User: What surface does this 63-residue minibinder cover on its target, a CipC-like antibiotic response protein from Dikarya?

Target: MGFFDHKSEESQKWQEFNEIQEGGYEPERHKAKISHELISGAAAFEAAKAWEDHKKKNGEPENHARAKEIAAGFAGAFVDRMVETHGLDFIDQEKTKRDARKRVEEAIDENGY

Starting binder: PPFKDLSDLDQLRTILQGLTEGLERVKADGGFSEKGVKIARKIYERTAREARELIAELEAEAQ

In silico complex, binder last:
């Protein structure tokens, strides 16, 4: 009965090593990273364009914070649309929306209001 | 083929091409403000750089 204890311990270390090395996880990380980062960037870009159209129709926003809020709203909506239109159910939609909002907000901050 | 069925590399190339064409239209459209063009260009530059880096990684892995 005791000889299984040594095999179990060694087998456990071997399994941990093999889980890291087998890397089925790495291809999935590449796909998720590609979709998340690029969709966030694309949505932020479309939000910047929509923000310009919004300003043309409705005038300049009252202040800097309002500008960011409106543009971030567009960014979130574009992520939703991209997920729905392109069947991207496999991405973390909420993380992607947060990153898209951050990208457009940072661009507005850097270029002033 | 539908975007979701493209290879990772072709998805990246499609996104990059769409962003590049979009920026050129923004620059050519007289209705966009100078600040609006700068904001769009800033977002484009970051996203395009990220896409090109991933494309290069995938191309190296395919070698």
């Amino acid at each position: 009965m005791g000889f299984f204890d040594h095999k179990s311990e060694e087998s456990q270390k071997w399994q941990e090593f093999n889980e890291i090395q087998e890397g089925g996880y790495e291809p999935e990380r590449h796909k998720a990273k590609i979709s998340h980062e690029l969709i966030s960037g694309a949505a932020a870009f479309e939000a910047a364009k929509a923000w310009e159209d919004h300003k043309k129709k409705n005038g300049e926003p009252e202040n800097h914070a309002r500008a960011k809020e409106i543009a971030a709203g567009f960014a979130g909506a574009f992520v939703d649309r991209m997920v729905e239109t392109h069947g991207l159910d496999f991405i973390d939609q909420e993380k992607t929306k947060r990153d898209a909002r951050k990208r457009v907000e940072e661009a507005i901050d850097e270029n002033g209001y | 083929p539908p975007f979701k069925d493209l290879s990772d590399l072709d998805q990246l190339r499609t996104i990059l091409q769409g962003l590049t064409e979009g920026l050129e239209r923004v620059k050519a459209d007289g209705g966009f403000s100078e600040k609006g063009v700068k904001i769009a260009r800033k977002i484009y530059e970051r996203t395009a750089r990220e896409a090109r880096e991933l494309i290069a990684e995938l191309e190296a892995e395919a070698q």

Advisor: Its two helices cover a largely helical face, with a nonpolar stretch around target L38, F45 and A107 bordered by charged K31, E52 and R103. Every structure and outcome here is a model's prediction, untested by experiment.

User: With the start as the parent sequence, does F32L+K35N+A51S raise, lower or preserve binding?

Advisor: It sharply lowers predicted binding. In the parent, binder F32 rests against target K49 and E52, A51 meets target L38, and K35 is peripheral. This design has no reliable placement, so the damage cannot be traced to one swap.

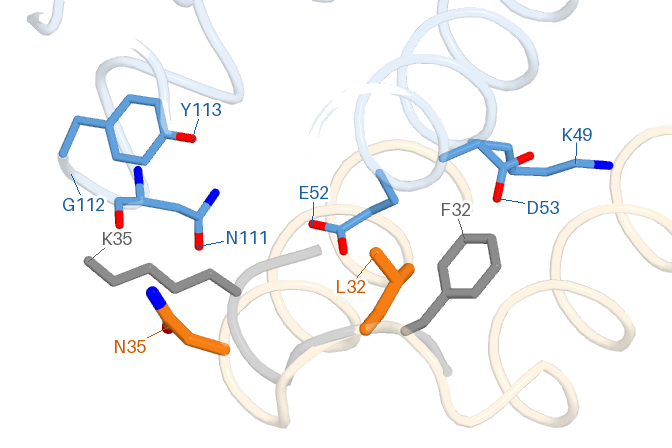
F32L and K35N overlaid on the parent's pose near target K49, E52 and N111, with old side chains gray, new ones orange and target residues blue. In every panel, a dashed line is a polar contact in that particular model; only those that persist from model to model count as bonds in the text.

User: Does K38I+I43T weaken or strengthen the grip?

Advisor: It greatly weakens the modelled grip. Binder K38 only grazes target N111, whereas I43 nestles among target A44, F45, V104 and A107. Smaller, polar threonine may suit that pocket poorly, though the new contacts are uncertain and neither swap is isolated.

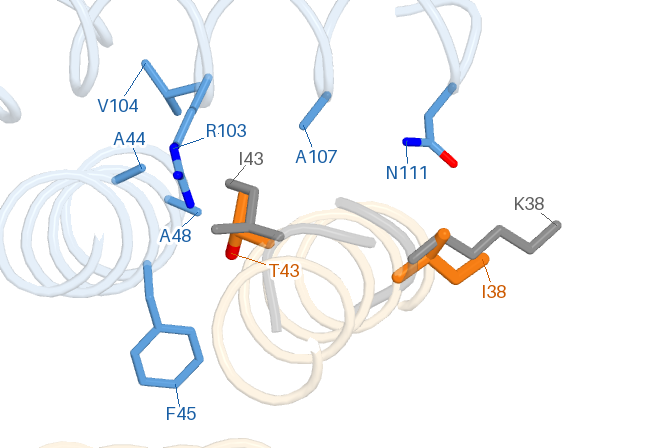
I43T and K38I with target F45, V104, A107 and N111.

User: Which way does binding move with G36E+K38R+K42N?

Advisor: Steeply downward, in the prediction. Binder G36 hydrogen-bonds through its backbone to target E52, and K42 pairs with target E110. No clear pose emerges, but glutamate could crowd and repel target E52, and asparagine cannot keep the salt bridge.

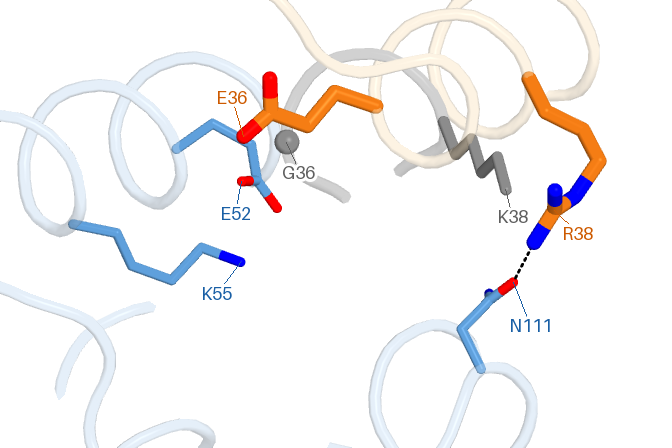
G36E and K38R with target E52, K55 and N111.

User: Is K4E+L19F predicted to improve on the parent sequence?

Advisor: No, it is a large step backward. Binder K4 lies at the fringe, while L19, in the first helix, presses on target A42 and F45. Phenylalanine may be too bulky there, but with two swaps and no dependable pose, that is conjecture.

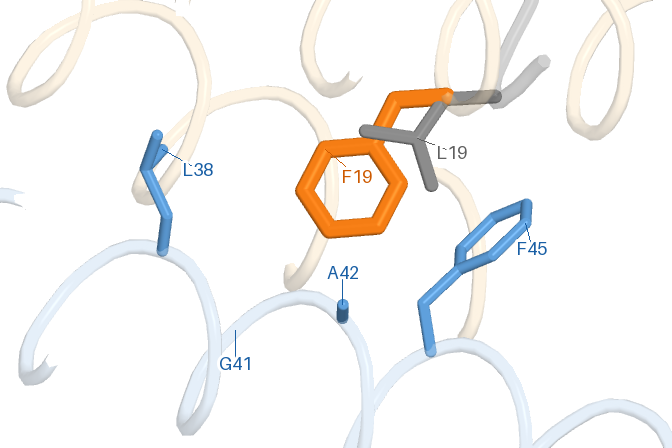
L19F with target L38, G41, A42 and F45.

User: Does I15Y make the binder stickier?

Advisor: No, it is predicted to be less sticky. Binder I15 lies against target L38. The tyrosine's position is unresolved, but its large ring and hydroxyl plausibly fit this aliphatic contact badly.

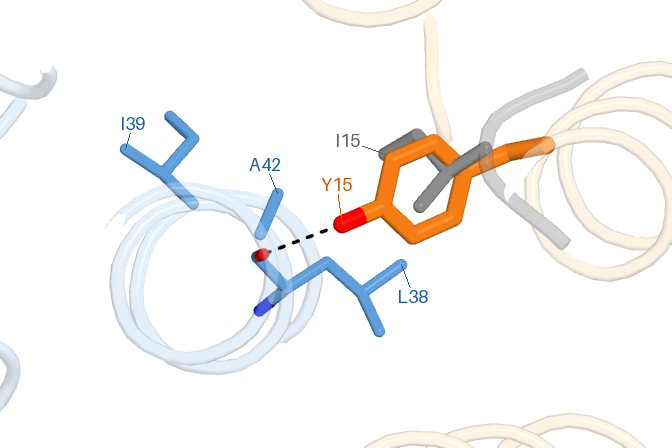
I15Y with target L38, I39 and A42.

User: How would binding shift with I43Y?

Advisor: It is expected to weaken greatly. No trustworthy pose remains, and tyrosine probably overfills isoleucine's pocket between target F45 and A107. Together with the threonine design, this suggests that both size and nonpolar character matter.

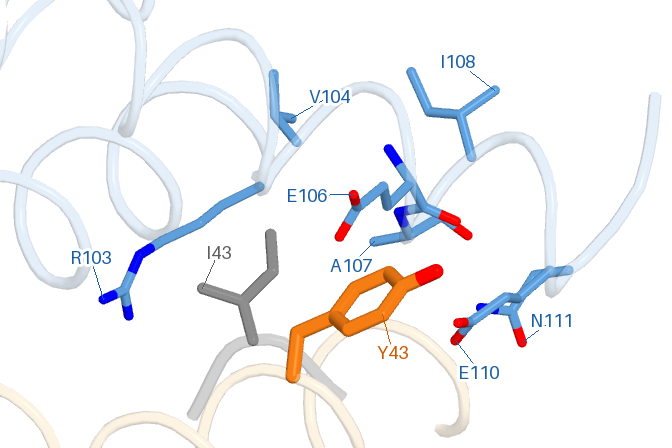
I43Y overlaid on the parent's pose near target V104, A107 and I108.

User: Does A51H raise, lower or preserve binding?

Advisor: It lowers computed binding. Binder A51, in the second helix, sits against target L38, perhaps leaving too little room for histidine, whose contacts cannot be assigned.

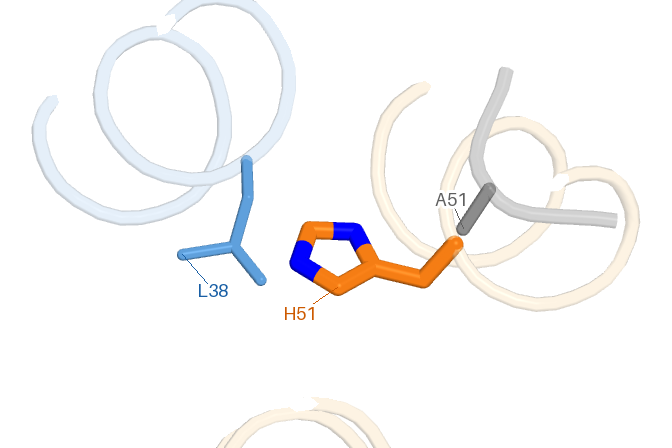
A51H with target L38.

User: Does F3Y+K35A+L54H weaken or strengthen the grip?

Advisor: Neither, the predicted grip is essentially unchanged. Binder H54 keeps leucine's contact with target I34, adds target K33 and hydrogen-bonds to target E37. The pose shifts and binder L58 reaches target H30, but Y3 loses target L88 and A35 holds nothing steadily. Gains and losses may cancel, and the parent stays.

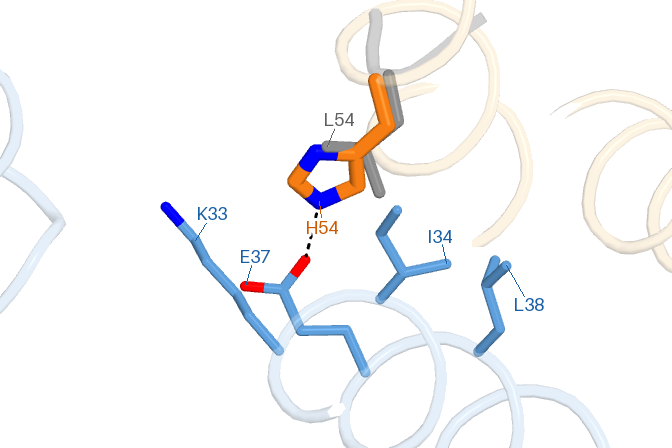
L54H with target K33, I34 and E37.

User: Which way does binding move with G31S+K35R+I39M?

Advisor: Strongly upward, by prediction, making this the parent sequence. Binder M39 retains isoleucine's contacts with target A107, I108 and N111 and extends to A48 and W51, suggesting that its longer, flexible chain fills the hollow better. Binder S31 gains a hydrogen bond to target K56, and R35 lies along target N111 and Y113, despite nearby positive K55. Binder D8 loses its salt bridge to target K31. No swap can be credited alone.

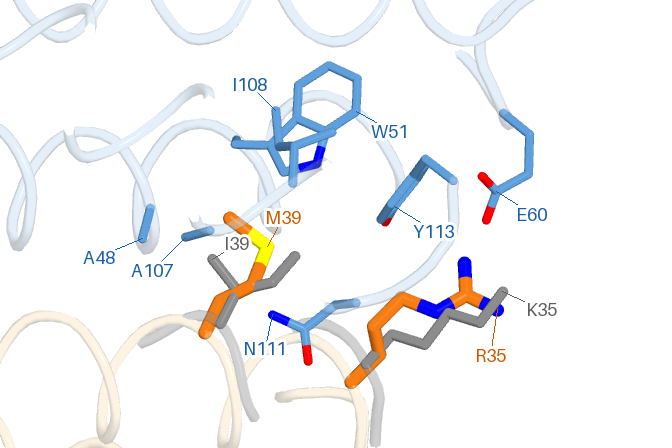
I39M and K35R with target A48, W51, I108 and Y113.

User: Is S33R+M39I predicted to improve on that parent?

Advisor: No, it is a major step backward. Binder S33, in the connecting loop, hydrogen-bonds to target E52 through both backbone and side chain. Arginine may disrupt that despite its complementary charge, while isoleucine presumably gives up methionine's reach. The resulting pose is uncertain.

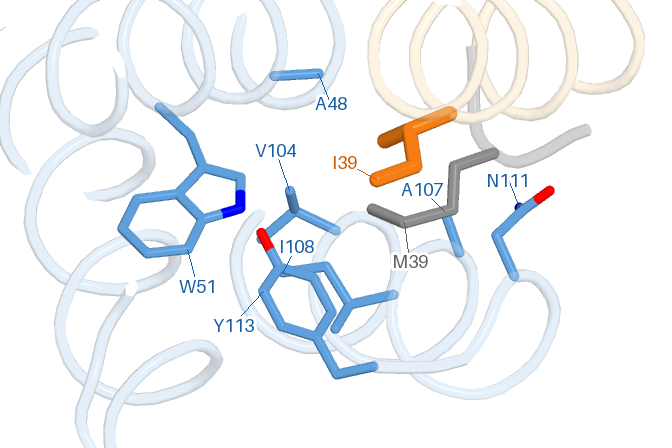
M39I with target A48, W51, A107 and I108.

User: Does L12A+S31D make the binder stickier?

Advisor: Yes, it is modelled as stickier, and both swaps carry forward. Binder A12 gives up most of leucine's packing against target I34 and L38, while D31 makes a backbone hydrogen bond with target K56. Negative charge near that lysine may help, but the contacts do not explain the gain.

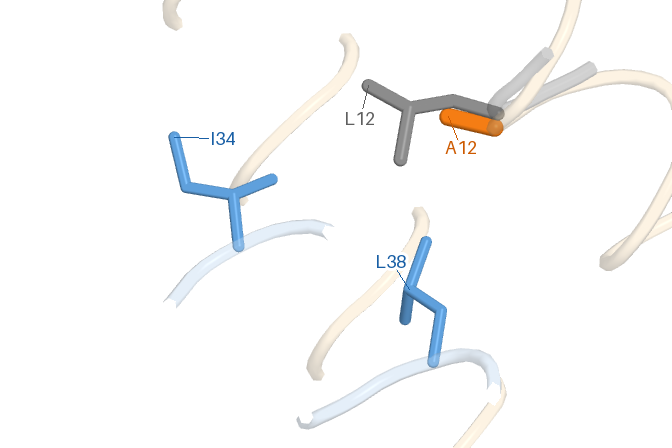
L12A with target I34 and L38.

User: How would binding shift with F32K+A51V?

Advisor: It is expected to weaken substantially. Binder K32 loses the ring's packing against target K49 and only brushes target E52. Binder V51 still meets target L38, but the pose moves, separating binder A40 from target F45 and binder T47 from target L38. Either swap could be responsible.

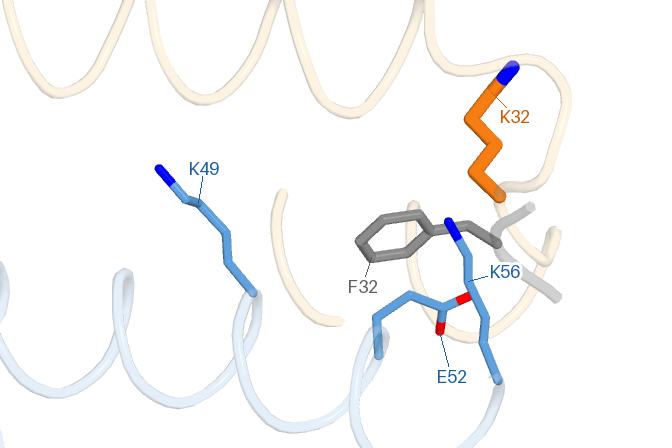
F32K with target K49, E52 and K56.

User: Does L23G+D31Y+F32K raise, lower or preserve binding?

Advisor: It lowers predicted binding severely. Binder G23 nearly loses target F45, and Y31 drops the bond to target K56. Binder K32 forms a salt bridge with target D53, apparently too little compensation. Glycine may also loosen the first helix.

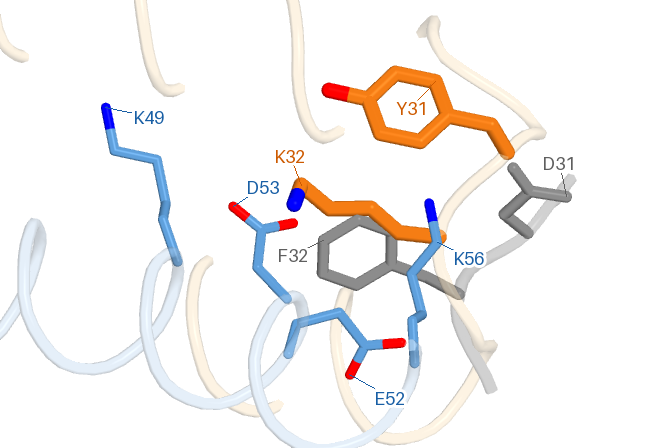
F32K and D31Y with target K49, E52, D53 and K56.

User: Does K42S weaken or strengthen the grip?

Advisor: It strengthens the computed grip and joins the parent sequence. Serine surrenders lysine's packing against target A107 and its salt bridge with target E110. Elsewhere, binder D8 meets target I34, L54 meets target H30, and E57 pairs with target R29. A shorter side chain may let the binder settle better overall.

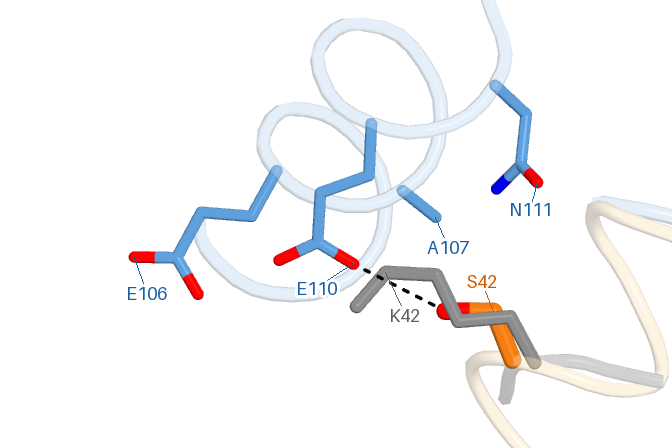
K42S with target A107, E110 and N111.

User: Which way does binding move with F32M?

Advisor: Neither way appreciably, in the prediction, so the parent stays. Binder M32 keeps contact with target E52 but loses target K49. A sizeable nonpolar side chain seems sufficient without a ring.

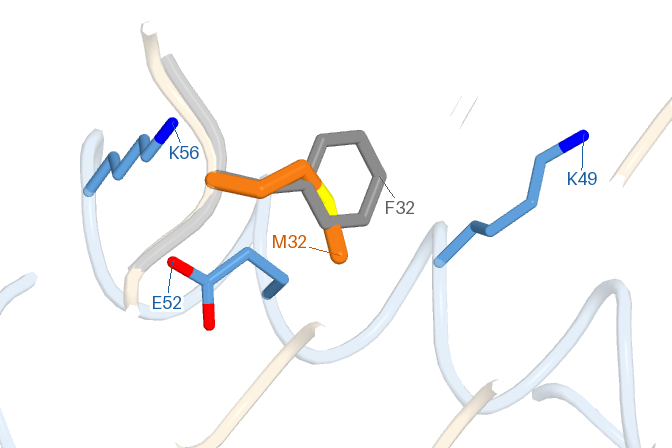
F32M with target K49, E52 and K56.

User: Is S42H+R46E predicted to be an improvement?

Advisor: No, it is roughly equal and is not kept. Binder H42 gains packing against target A107 and E110. Binder E46 loses arginine's contact with target R103 and faces target E106 with a like charge instead of a salt bridge. These effects may offset each other.

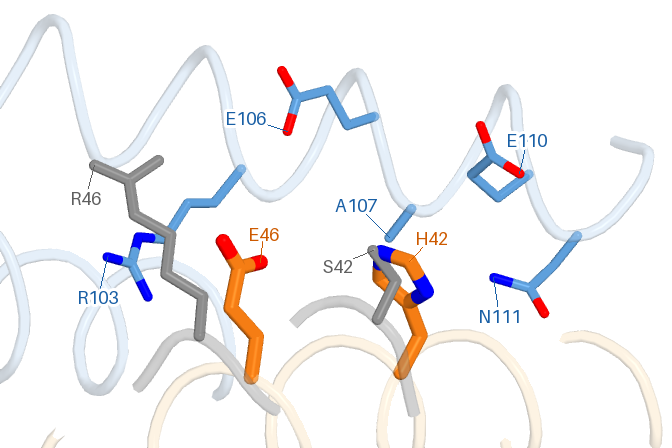
S42H and R46E with target R103, E106, A107 and E110.

User: Does R46K make the binder stickier?

Advisor: No, it is modelled as about equally sticky, so arginine stays. Lysine preserves the salt bridge with target E106 while losing the packing against target R103, which therefore seems dispensable.

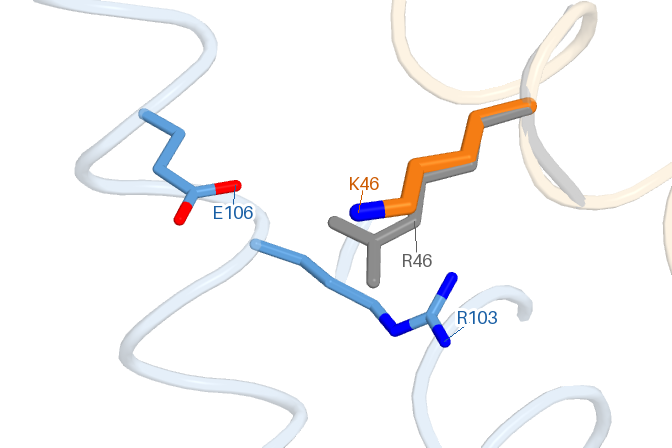
R46K with target R103 and E106.

User: How would binding shift with I43N+E57L?

Advisor: It is predicted to weaken drastically. Asparagine brings a polar amide to the position facing target F45 and V104, and leucine cannot keep binder E57's salt bridge with target R29. Both could hurt, but the design yields no convincing pose.

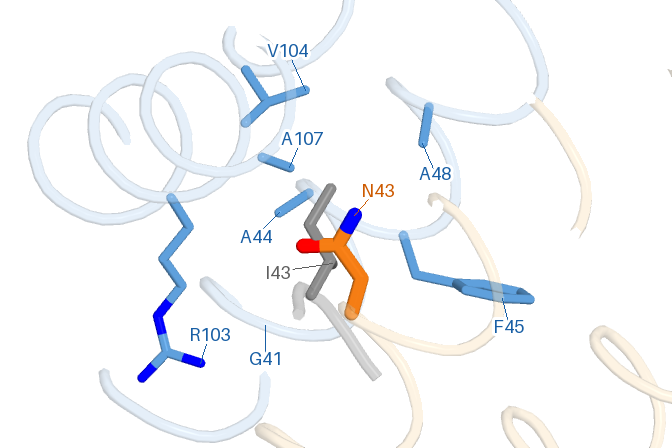
I43N with target A44, F45, V104 and A107.

User: Which design ranks best overall?

Advisor: The one carrying L12A+G31D+K35R+I39M+K42S, which has a confidently modelled interface and is predicted to bind far better than the start.

Its sequence: PPFKDLSDLDQARTILQGLTEGLERVKADGDFSERGVKMARSIYERTAREARELIAELEAEAQ

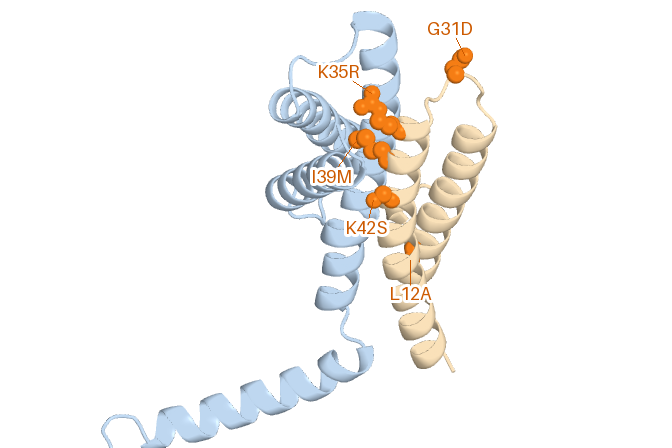
The whole final complex, with the target pale blue, the binder pale orange and side chains that differ from the start as orange spheres.

User: What does this target want from a binder?

Advisor: The predictions favor a closely fitted nonpolar core: binder I15 and small A51 against target L38, binder L19, L23, A40, I43 and Y44 around target F45, and long, flexible M39 reaching target W51. In the binder's loop, they favor phenylalanine or methionine at 32, with S33 bonding to target E52 and D31 to target K56. At the rim, serine outranks lysine at binder 42, and either arginine or lysine at 46 pairs with target E106.

They disfavor bulky rings in place of binder I15, I43 or A51. Less certainly, since these swaps come in combinations, they also disfavor small polar residues at 43, lysine at 32, phenylalanine at 19, glycine at 23 and glutamate at 36.